A binder for this DUF469 family protein from a Lentisphaerota bacterium faces a chemically mixed surface. A helix rich in lysine and arginine accompanies strands on which aromatic and small nonpolar side chains are interspersed with acidic ones, so covering nonpolar surface risks burying a charge without a partner. The binder here is a nanobody (VHH). All structures and binding effects described are computed, and none has been measured.

Target sequence: MKKRFRKKFAVGEFYRPWFAVSAEITAMGEGDQADFVSRFIAAAEALDMVCDGAIGETELEVAFDTGRMATANEERRRQFLDQVKAWPEIVKIEATELQ

Starting nanobody: QVQLVETGGGSVQAGDSLTLSCAASERTYRIVQVGWYRQVPGKEREPVAALFLPSNNANYADSVEGRFTISRDNAKNTMYLRMSSLKPEDTAVYYCAADEFSFRSPDEEYWGQGTQVTVSS

Predicted starting complex, target first:
């Protein structure tokens, strides 16, 4: 029987809940992309999450550290996704379950 | 597909230091956690240290905290485990591992082949 995906270290000691996002985005000029990235990061930080990843011309992939409070983590994940999917730059967005 | 190669193992005396390296064959933005495990014959692999990449947060097993340091060099796609104040109890095969996320298939984990560390009294 498989454990939850992406949990590879001992229970509790090394566990940090996280999820990842993959999105198709509109092509943007360099300044517009910088503004978009700043807004994306600010949205994550407003929900007490830290993220890191990469952005290309029409796509991004980002992983999020949601902290150790598991019950609040799913709510914050959902709130982030609901907010961001409405942005004009987001063509479509996918996310993993909390890990 | 990512391949991991450990180097730096060997035989040392108690109290010595040793640094292990784990080189990845390619850069990918899908790796979310990297770490080190060790295994003594007849026992299960146990976690030693992990680095969570989004926040650059490091965690250590109690038995090594304060003595071992995990780090990475993104330019070289290489992770390190700097081991100091080594004890005979640290004798084991050390494995590096990486967890990859995927949106279309089950997540993948990658393991190196292992490198032996032997600490003599």
């Amino acid at each position: 029987m498989k454990k939850r995906f992406r949990k590879k270290f001992a229970v509790g000691e090394f566990y940090r809940p996280w999820f990842a996002v993959s999105a198709e985005i509109t092509a943007m000029g360099e300044g517009d992309q910088a503004d978009f990235v700043s807004r994306f990061i600010a949205a994550a930080e407003a929900l007490d999450m830290v993220c890191d990843g990469a952005i290309g011309e029409t796509e991004l992939e980002v992983a999020f550290d949601t902290g150790r409070m598991a019950t609040a983590n799913e709510e914050r994940r959902r709130q982030f996704l609901d907010q961001v999917k409405a942005w004009p730059e987001i063509v479509k967005i996918e996310a993993t379950e909390l890990q | 597909q990512v391949q991991l190669v450990e180097t730096g193992g060997g035989s040392v005396q108690a109290g010595d230091s040793l640094t292990l390296s784990c080189a990845a064959s390619e850069r990918t933005y899908r790796i979310v956690q990297v770490g080190w495990y060790r295994q003594v014959p007849g026992k299960e692999r146990e976690p030693v240290a992990a680095l969570f990449l989004p926040s650059n947060n490091a965690n250590y097993a109690d038995s090594v905290e304060g003595r071992f340091t995990i780090s990475r060099d993104n330019a070289k796609n290489t992770m390190y485990l700097r081991m100091s104040s080594l004890k005979p109890e640290d004798t084991a095969v050390y494995y590096c591992a990486a967890d990859e996320f995927s949106f279309r298939s089950p997540d993948e984990e990658y393991w190196g082949q292992g490198t032996q560390v032997t600490v003599s009294s």

Numbering runs sequentially along each chain, without an antibody scheme. Mutations are always in the nanobody, and each variant is built on and compared with the working design, the best so far. Initially this is the starting nanobody, which the calculation cannot place reliably on the target.

N57I, in CDR2, ranks better and becomes the working design. The complex now has a defined pose, with I57 at the fringe of target R16 and D65. Isoleucine could shelter the aliphatic part of the arginine, but such light contact hardly explains the gain.

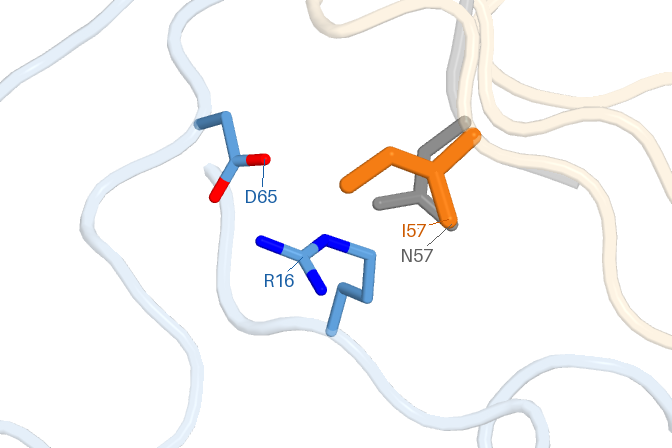
N57I beside target R16 and D65, with the old side chain in gray, the new one in orange and target residues in blue. Each close-up shows one of several predicted models, with close polar atoms joined by dashes; a bond that most other predictions lack is treated as absent in the text.

Y29F+D107N leaves the ranking about the same and is not retained. In CDR1, either ring at position 29 rests against target A54. In CDR3, D107 makes a backbone hydrogen bond to target R4 and lies against W18, whereas N107 hydrogen-bonds to the target's terminal Q99, perhaps an even exchange.

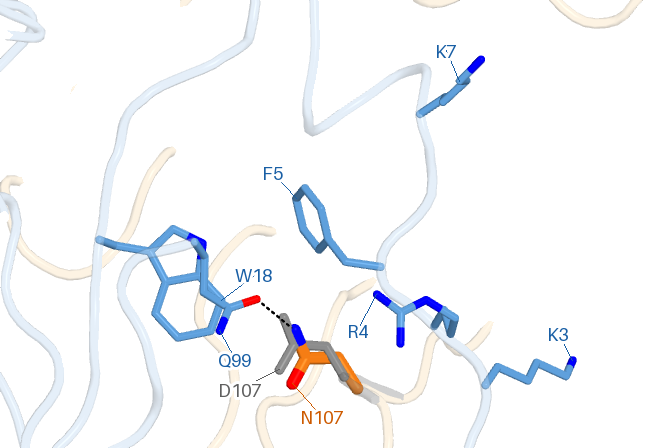
D107N with target K3, R4, F5, K7, W18 and Q99.

D99N+Y110F, both in CDR3, also makes little difference to the prediction. Nanobody D99 only grazes target K7 and F9, and its neutral replacement settles against R6. Y110 brushes target K2, while F110 has no lasting partner. The working design is unchanged.

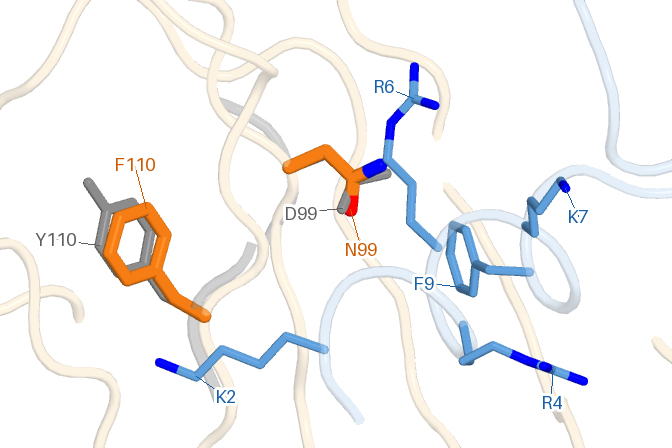
D99N+Y110F with target K2, R4, R6, K7 and F9.

Y29F alone comes out level with the working design and is set aside. The phenyl ring keeps the contact with target A54 and also reaches E61, so the tyrosine hydroxyl appears dispensable on these strands.

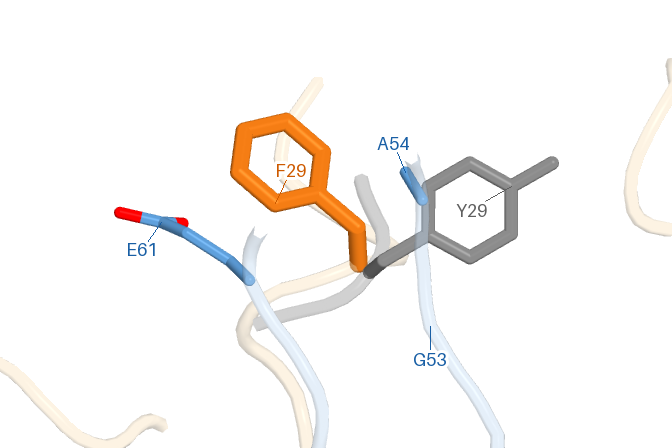
Y29F with target G53, A54 and E61.

With D99S, predicted affinity stays about where it was. The shorter serine still skims target F9 but no longer reaches K7. Despite the basic helix nearby, the carboxylate seems to contribute little in this pose, and the mutation is not kept.

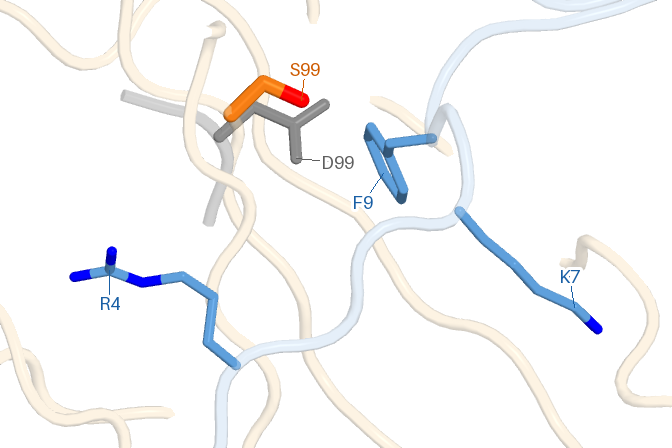
D99S near target R4, K7 and F9.

D107N on its own is neither favored nor disfavored, so D107 stays. Asparagine preserves the contact with target W18 and trades the backbone hydrogen bond to R4 for a hydrogen bond to Q99. Removing the charge while keeping a polar group of similar size apparently achieves little.

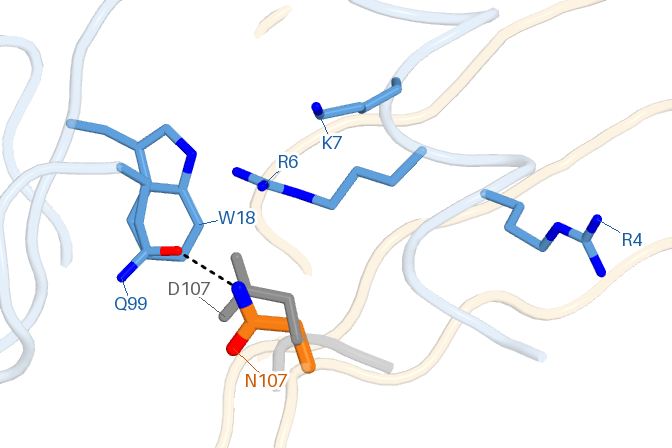
D107N with target R4, R6, K7, W18 and Q99.

Y29L ranks about the same and is not adopted. Leucine covers target A54 as tyrosine and phenylalanine do, suggesting that this small methyl side chain needs no aromatic partner.

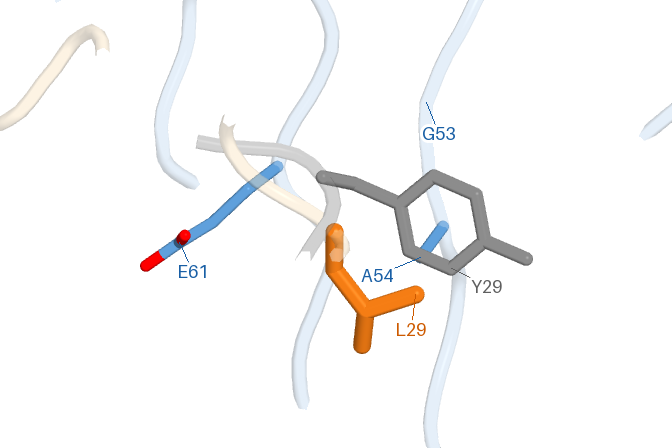
Y29L with target G53, A54 and E61.

F101L, in CDR3, weakens the modelled interaction and is dropped. F101 lies against W18 and A20 on a target strand, and with leucine the nanobody has no dependable placement. Both side chains are hydrophobic, so the loss probably reflects the size or flat face of the ring, which suits a tryptophan neighbor.

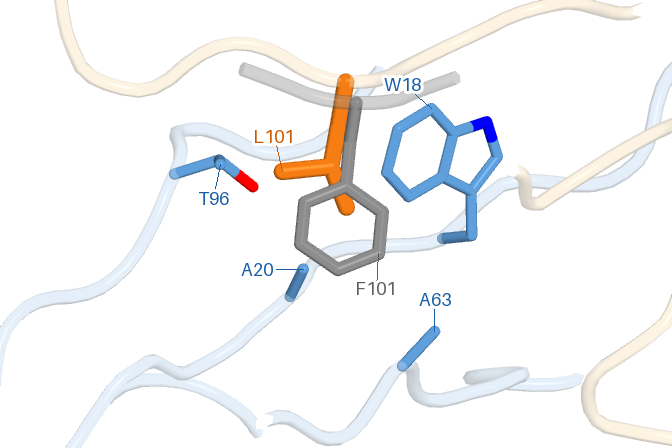
F101L with target W18, A20, A63 and T96.

G35A, at the end of CDR1, has no clear effect on the ranking and is not carried forward. Glycine just reaches target F9, while alanine makes no persistent contact. Nearby, nanobody P47 moves from target F14 to F9, Q33 loses F9, and A50 loses F14. The added methyl seems to rearrange this aromatic region without net benefit.

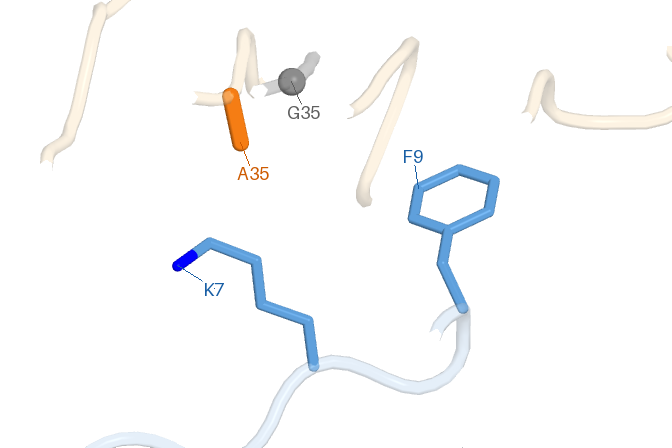
G35A near target K7 and F9.

For R104S, in CDR3, the prediction is essentially unchanged, and arginine stays. The mutation removes a salt bridge to target E94, and serine finds no replacement partner. An ion pair can yield little overall when its attraction only offsets the cost of shedding water, which may apply here.

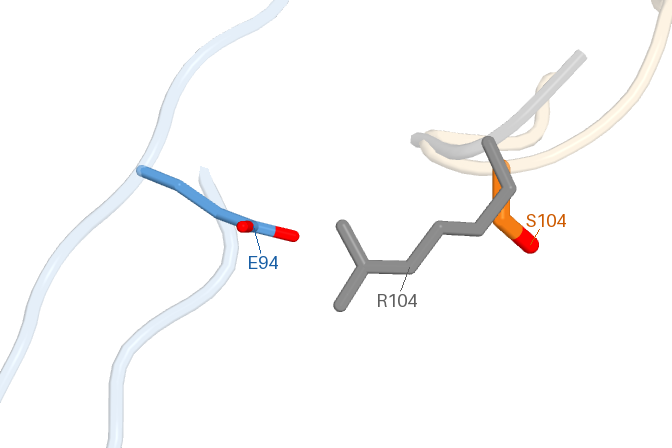
R104S and target E94.

N59I, in CDR2, comes out far behind in the prediction and is discarded. N59 sits against F14 in a target loop, and the isoleucine variant cannot be positioned with confidence. A nonpolar residue might seem a natural partner for phenylalanine, so the contact alone does not explain the result. The branched shape may fit poorly, or the amide may help organize the nanobody locally.

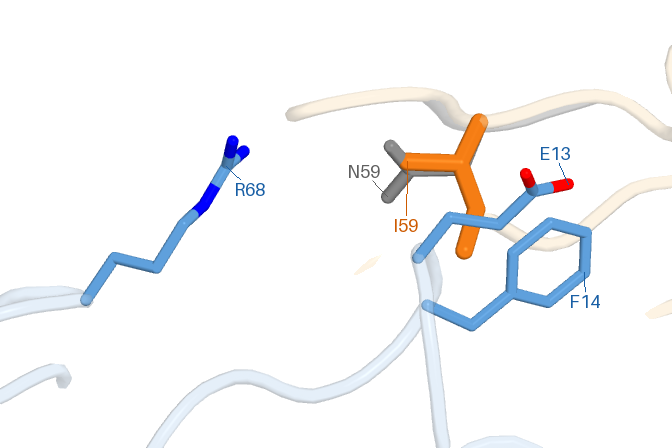
N59I overlaid on the working design's pose, with target E13, F14 and R68.

S55L, also in CDR2, is strongly disfavored by the calculation and is rejected. S55 nestles against target D65 and hydrogen-bonds to it, while the leucine variant loses its defined pose. Leucine cannot donate a side-chain hydrogen bond, and its bulk would plausibly crowd the carboxylate and shield it from water.

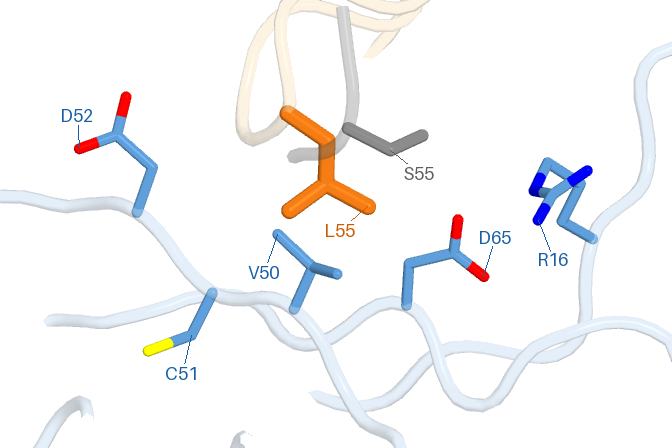
S55L with target R16, V50, C51, D52 and D65.

R104Q+E109N, both in CDR3, ranks alongside the working design without replacing it. The salt bridge to target E94 disappears, as do the glancing contacts of E109 with R4, F5 and R6. Neither amide engages the target steadily. As with R104S, the bridge appears expendable in this background.

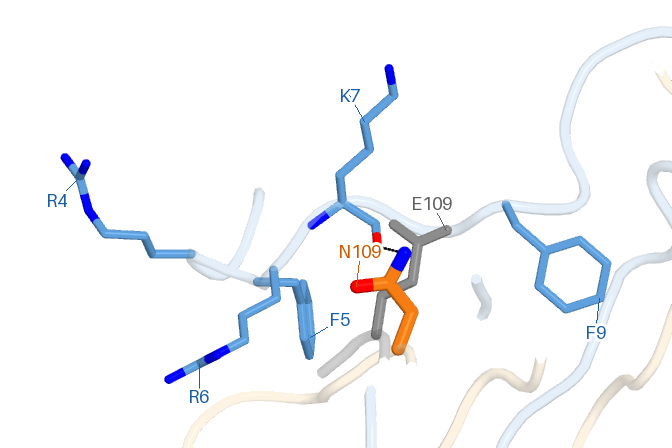
E109N with target R4, F5, R6, K7 and F9.

Predicted affinity falls with Q33L+E108W, and the pair is not kept. Q33, in CDR1, lies against target F9, and E108, in CDR3, both touches K2 and forms a salt bridge with it. With these polar residues made hydrophobic, the pose becomes uncertain. Either mutation could be responsible, since neither is tested alone.

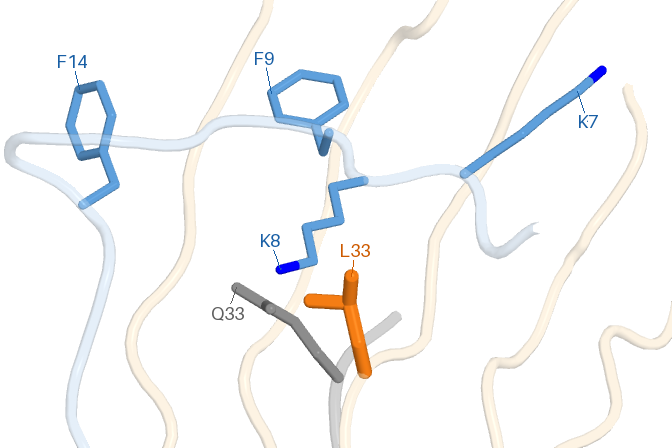
Q33L with target K7, K8, F9 and F14.

F101W+F103I, in CDR3, makes the modelled interaction much stronger and becomes the working design. W101 retains target W18 and A20 and extends across the strands to V21, S22, E61 and V62. I103 keeps S22, E94 and A95 but gives up the contacts of F103 with A20, V21 and T96. Nanobody P106 also gains target T96 and Q99. The smaller residue at 103 may make room for the indole to spread over the sheet. This fits the preference for a ring suggested by F101L, although the gain can be assigned only to the pair.

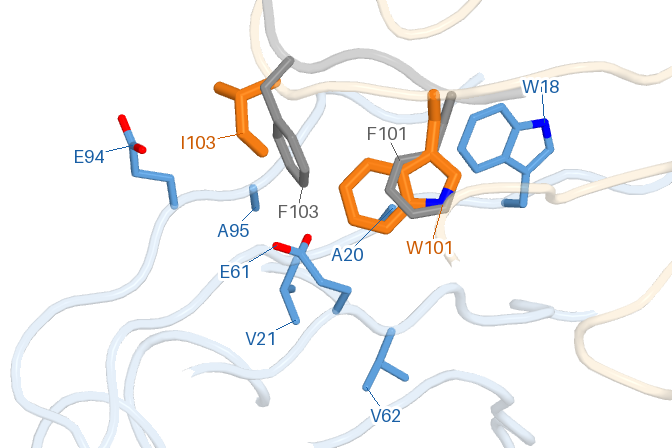
F101W+F103I with target W18, A20, V21, E61, V62, E94 and A95.

D107L ranks better still and is carried forward. In the design bearing W101 and I103, D107 has only a marginal contact with target K3, whereas leucine lies against W18. The pose shifts, restoring the salt bridge from R104 to target E94 and taking P106 away from T96 and Q99. Because D107N was neutral, nonpolar cover for the tryptophan is a likelier explanation than charge removal alone. That comparison spans different backgrounds, however, and the shift may also contribute.

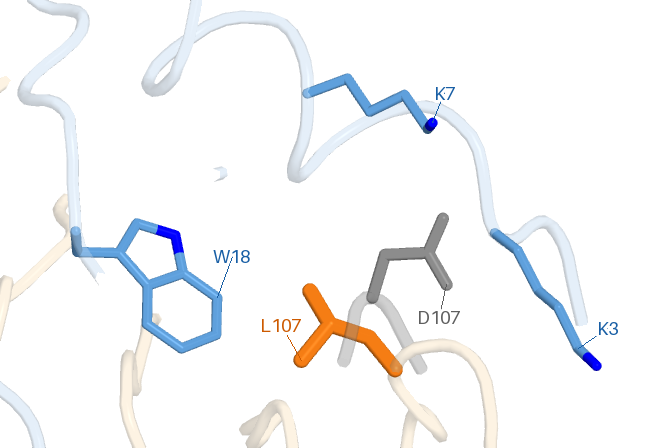
D107L with target K3, K7 and W18.

P54D, in CDR2, sharply lowers predicted affinity and is discarded. Nanobody P54 rests on the target strand at A63, F64 and D65, and no reliable pose is found with aspartate. The mutation puts a negative charge against a partly nonpolar patch, close to target D65, and removes proline's restraint on the loop. Either effect could account for the loss.

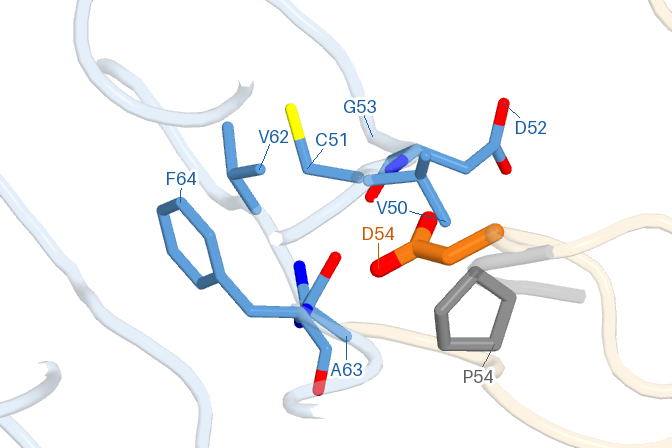
P54D overlaid on the working design's pose, with target V50, C51, D52, G53, V62, A63 and F64.

The best design overall is N57I+F101W+F103I+D107L, which ranks far better than the starting nanobody and has a confidently predicted interface.

Final nanobody: QVQLVETGGGSVQAGDSLTLSCAASERTYRIVQVGWYRQVPGKEREPVAALFLPSNIANYADSVEGRFTISRDNAKNTMYLRMSSLKPEDTAVYYCAADEWSIRSPLEEYWGQGTQVTVSS

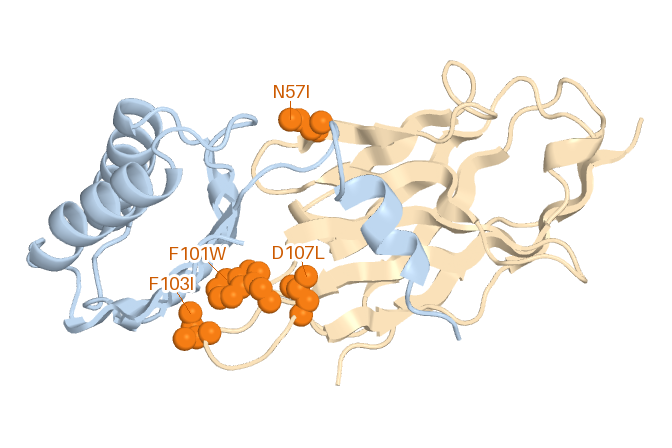
The final complex, with the target in pale blue, the nanobody in pale orange and side chains that differ from the start as orange spheres.

Against this target, the predictions favor broad nonpolar cover of the strands around W18 and A20. A large aromatic residue at nanobody position 101, paired with isoleucine at 103, spans this surface, and leucine at 107 joins V32 and F52 around target W18. CDR2 is best served by proline at 54 against target A63 to D65, a small hydrogen-bond donor at 55 for D65, isoleucine at 57 against R16, and asparagine at 59 beside F14.

In the final model, nanobody Y37, R45, P47 and A50 cover the target helix around F5 and F9, and framework R72 pairs with target D52, although none of these is tested by mutation. Nanobody D99 and E109 form salt bridges with target R6, and R104 with E94. These three charges could be replaced in an earlier background with little effect, so their importance remains unproven. Position 29 likewise accepts tyrosine, phenylalanine or leucine.

The calculations argue against leucine in place of the ring at 101, acid at 54, nonpolar bulk at 55, isoleucine at 59 and the combination Q33L+E108W. They favor hydrophobic side chains shaped to the target's sheet, with its D65 left a polar partner.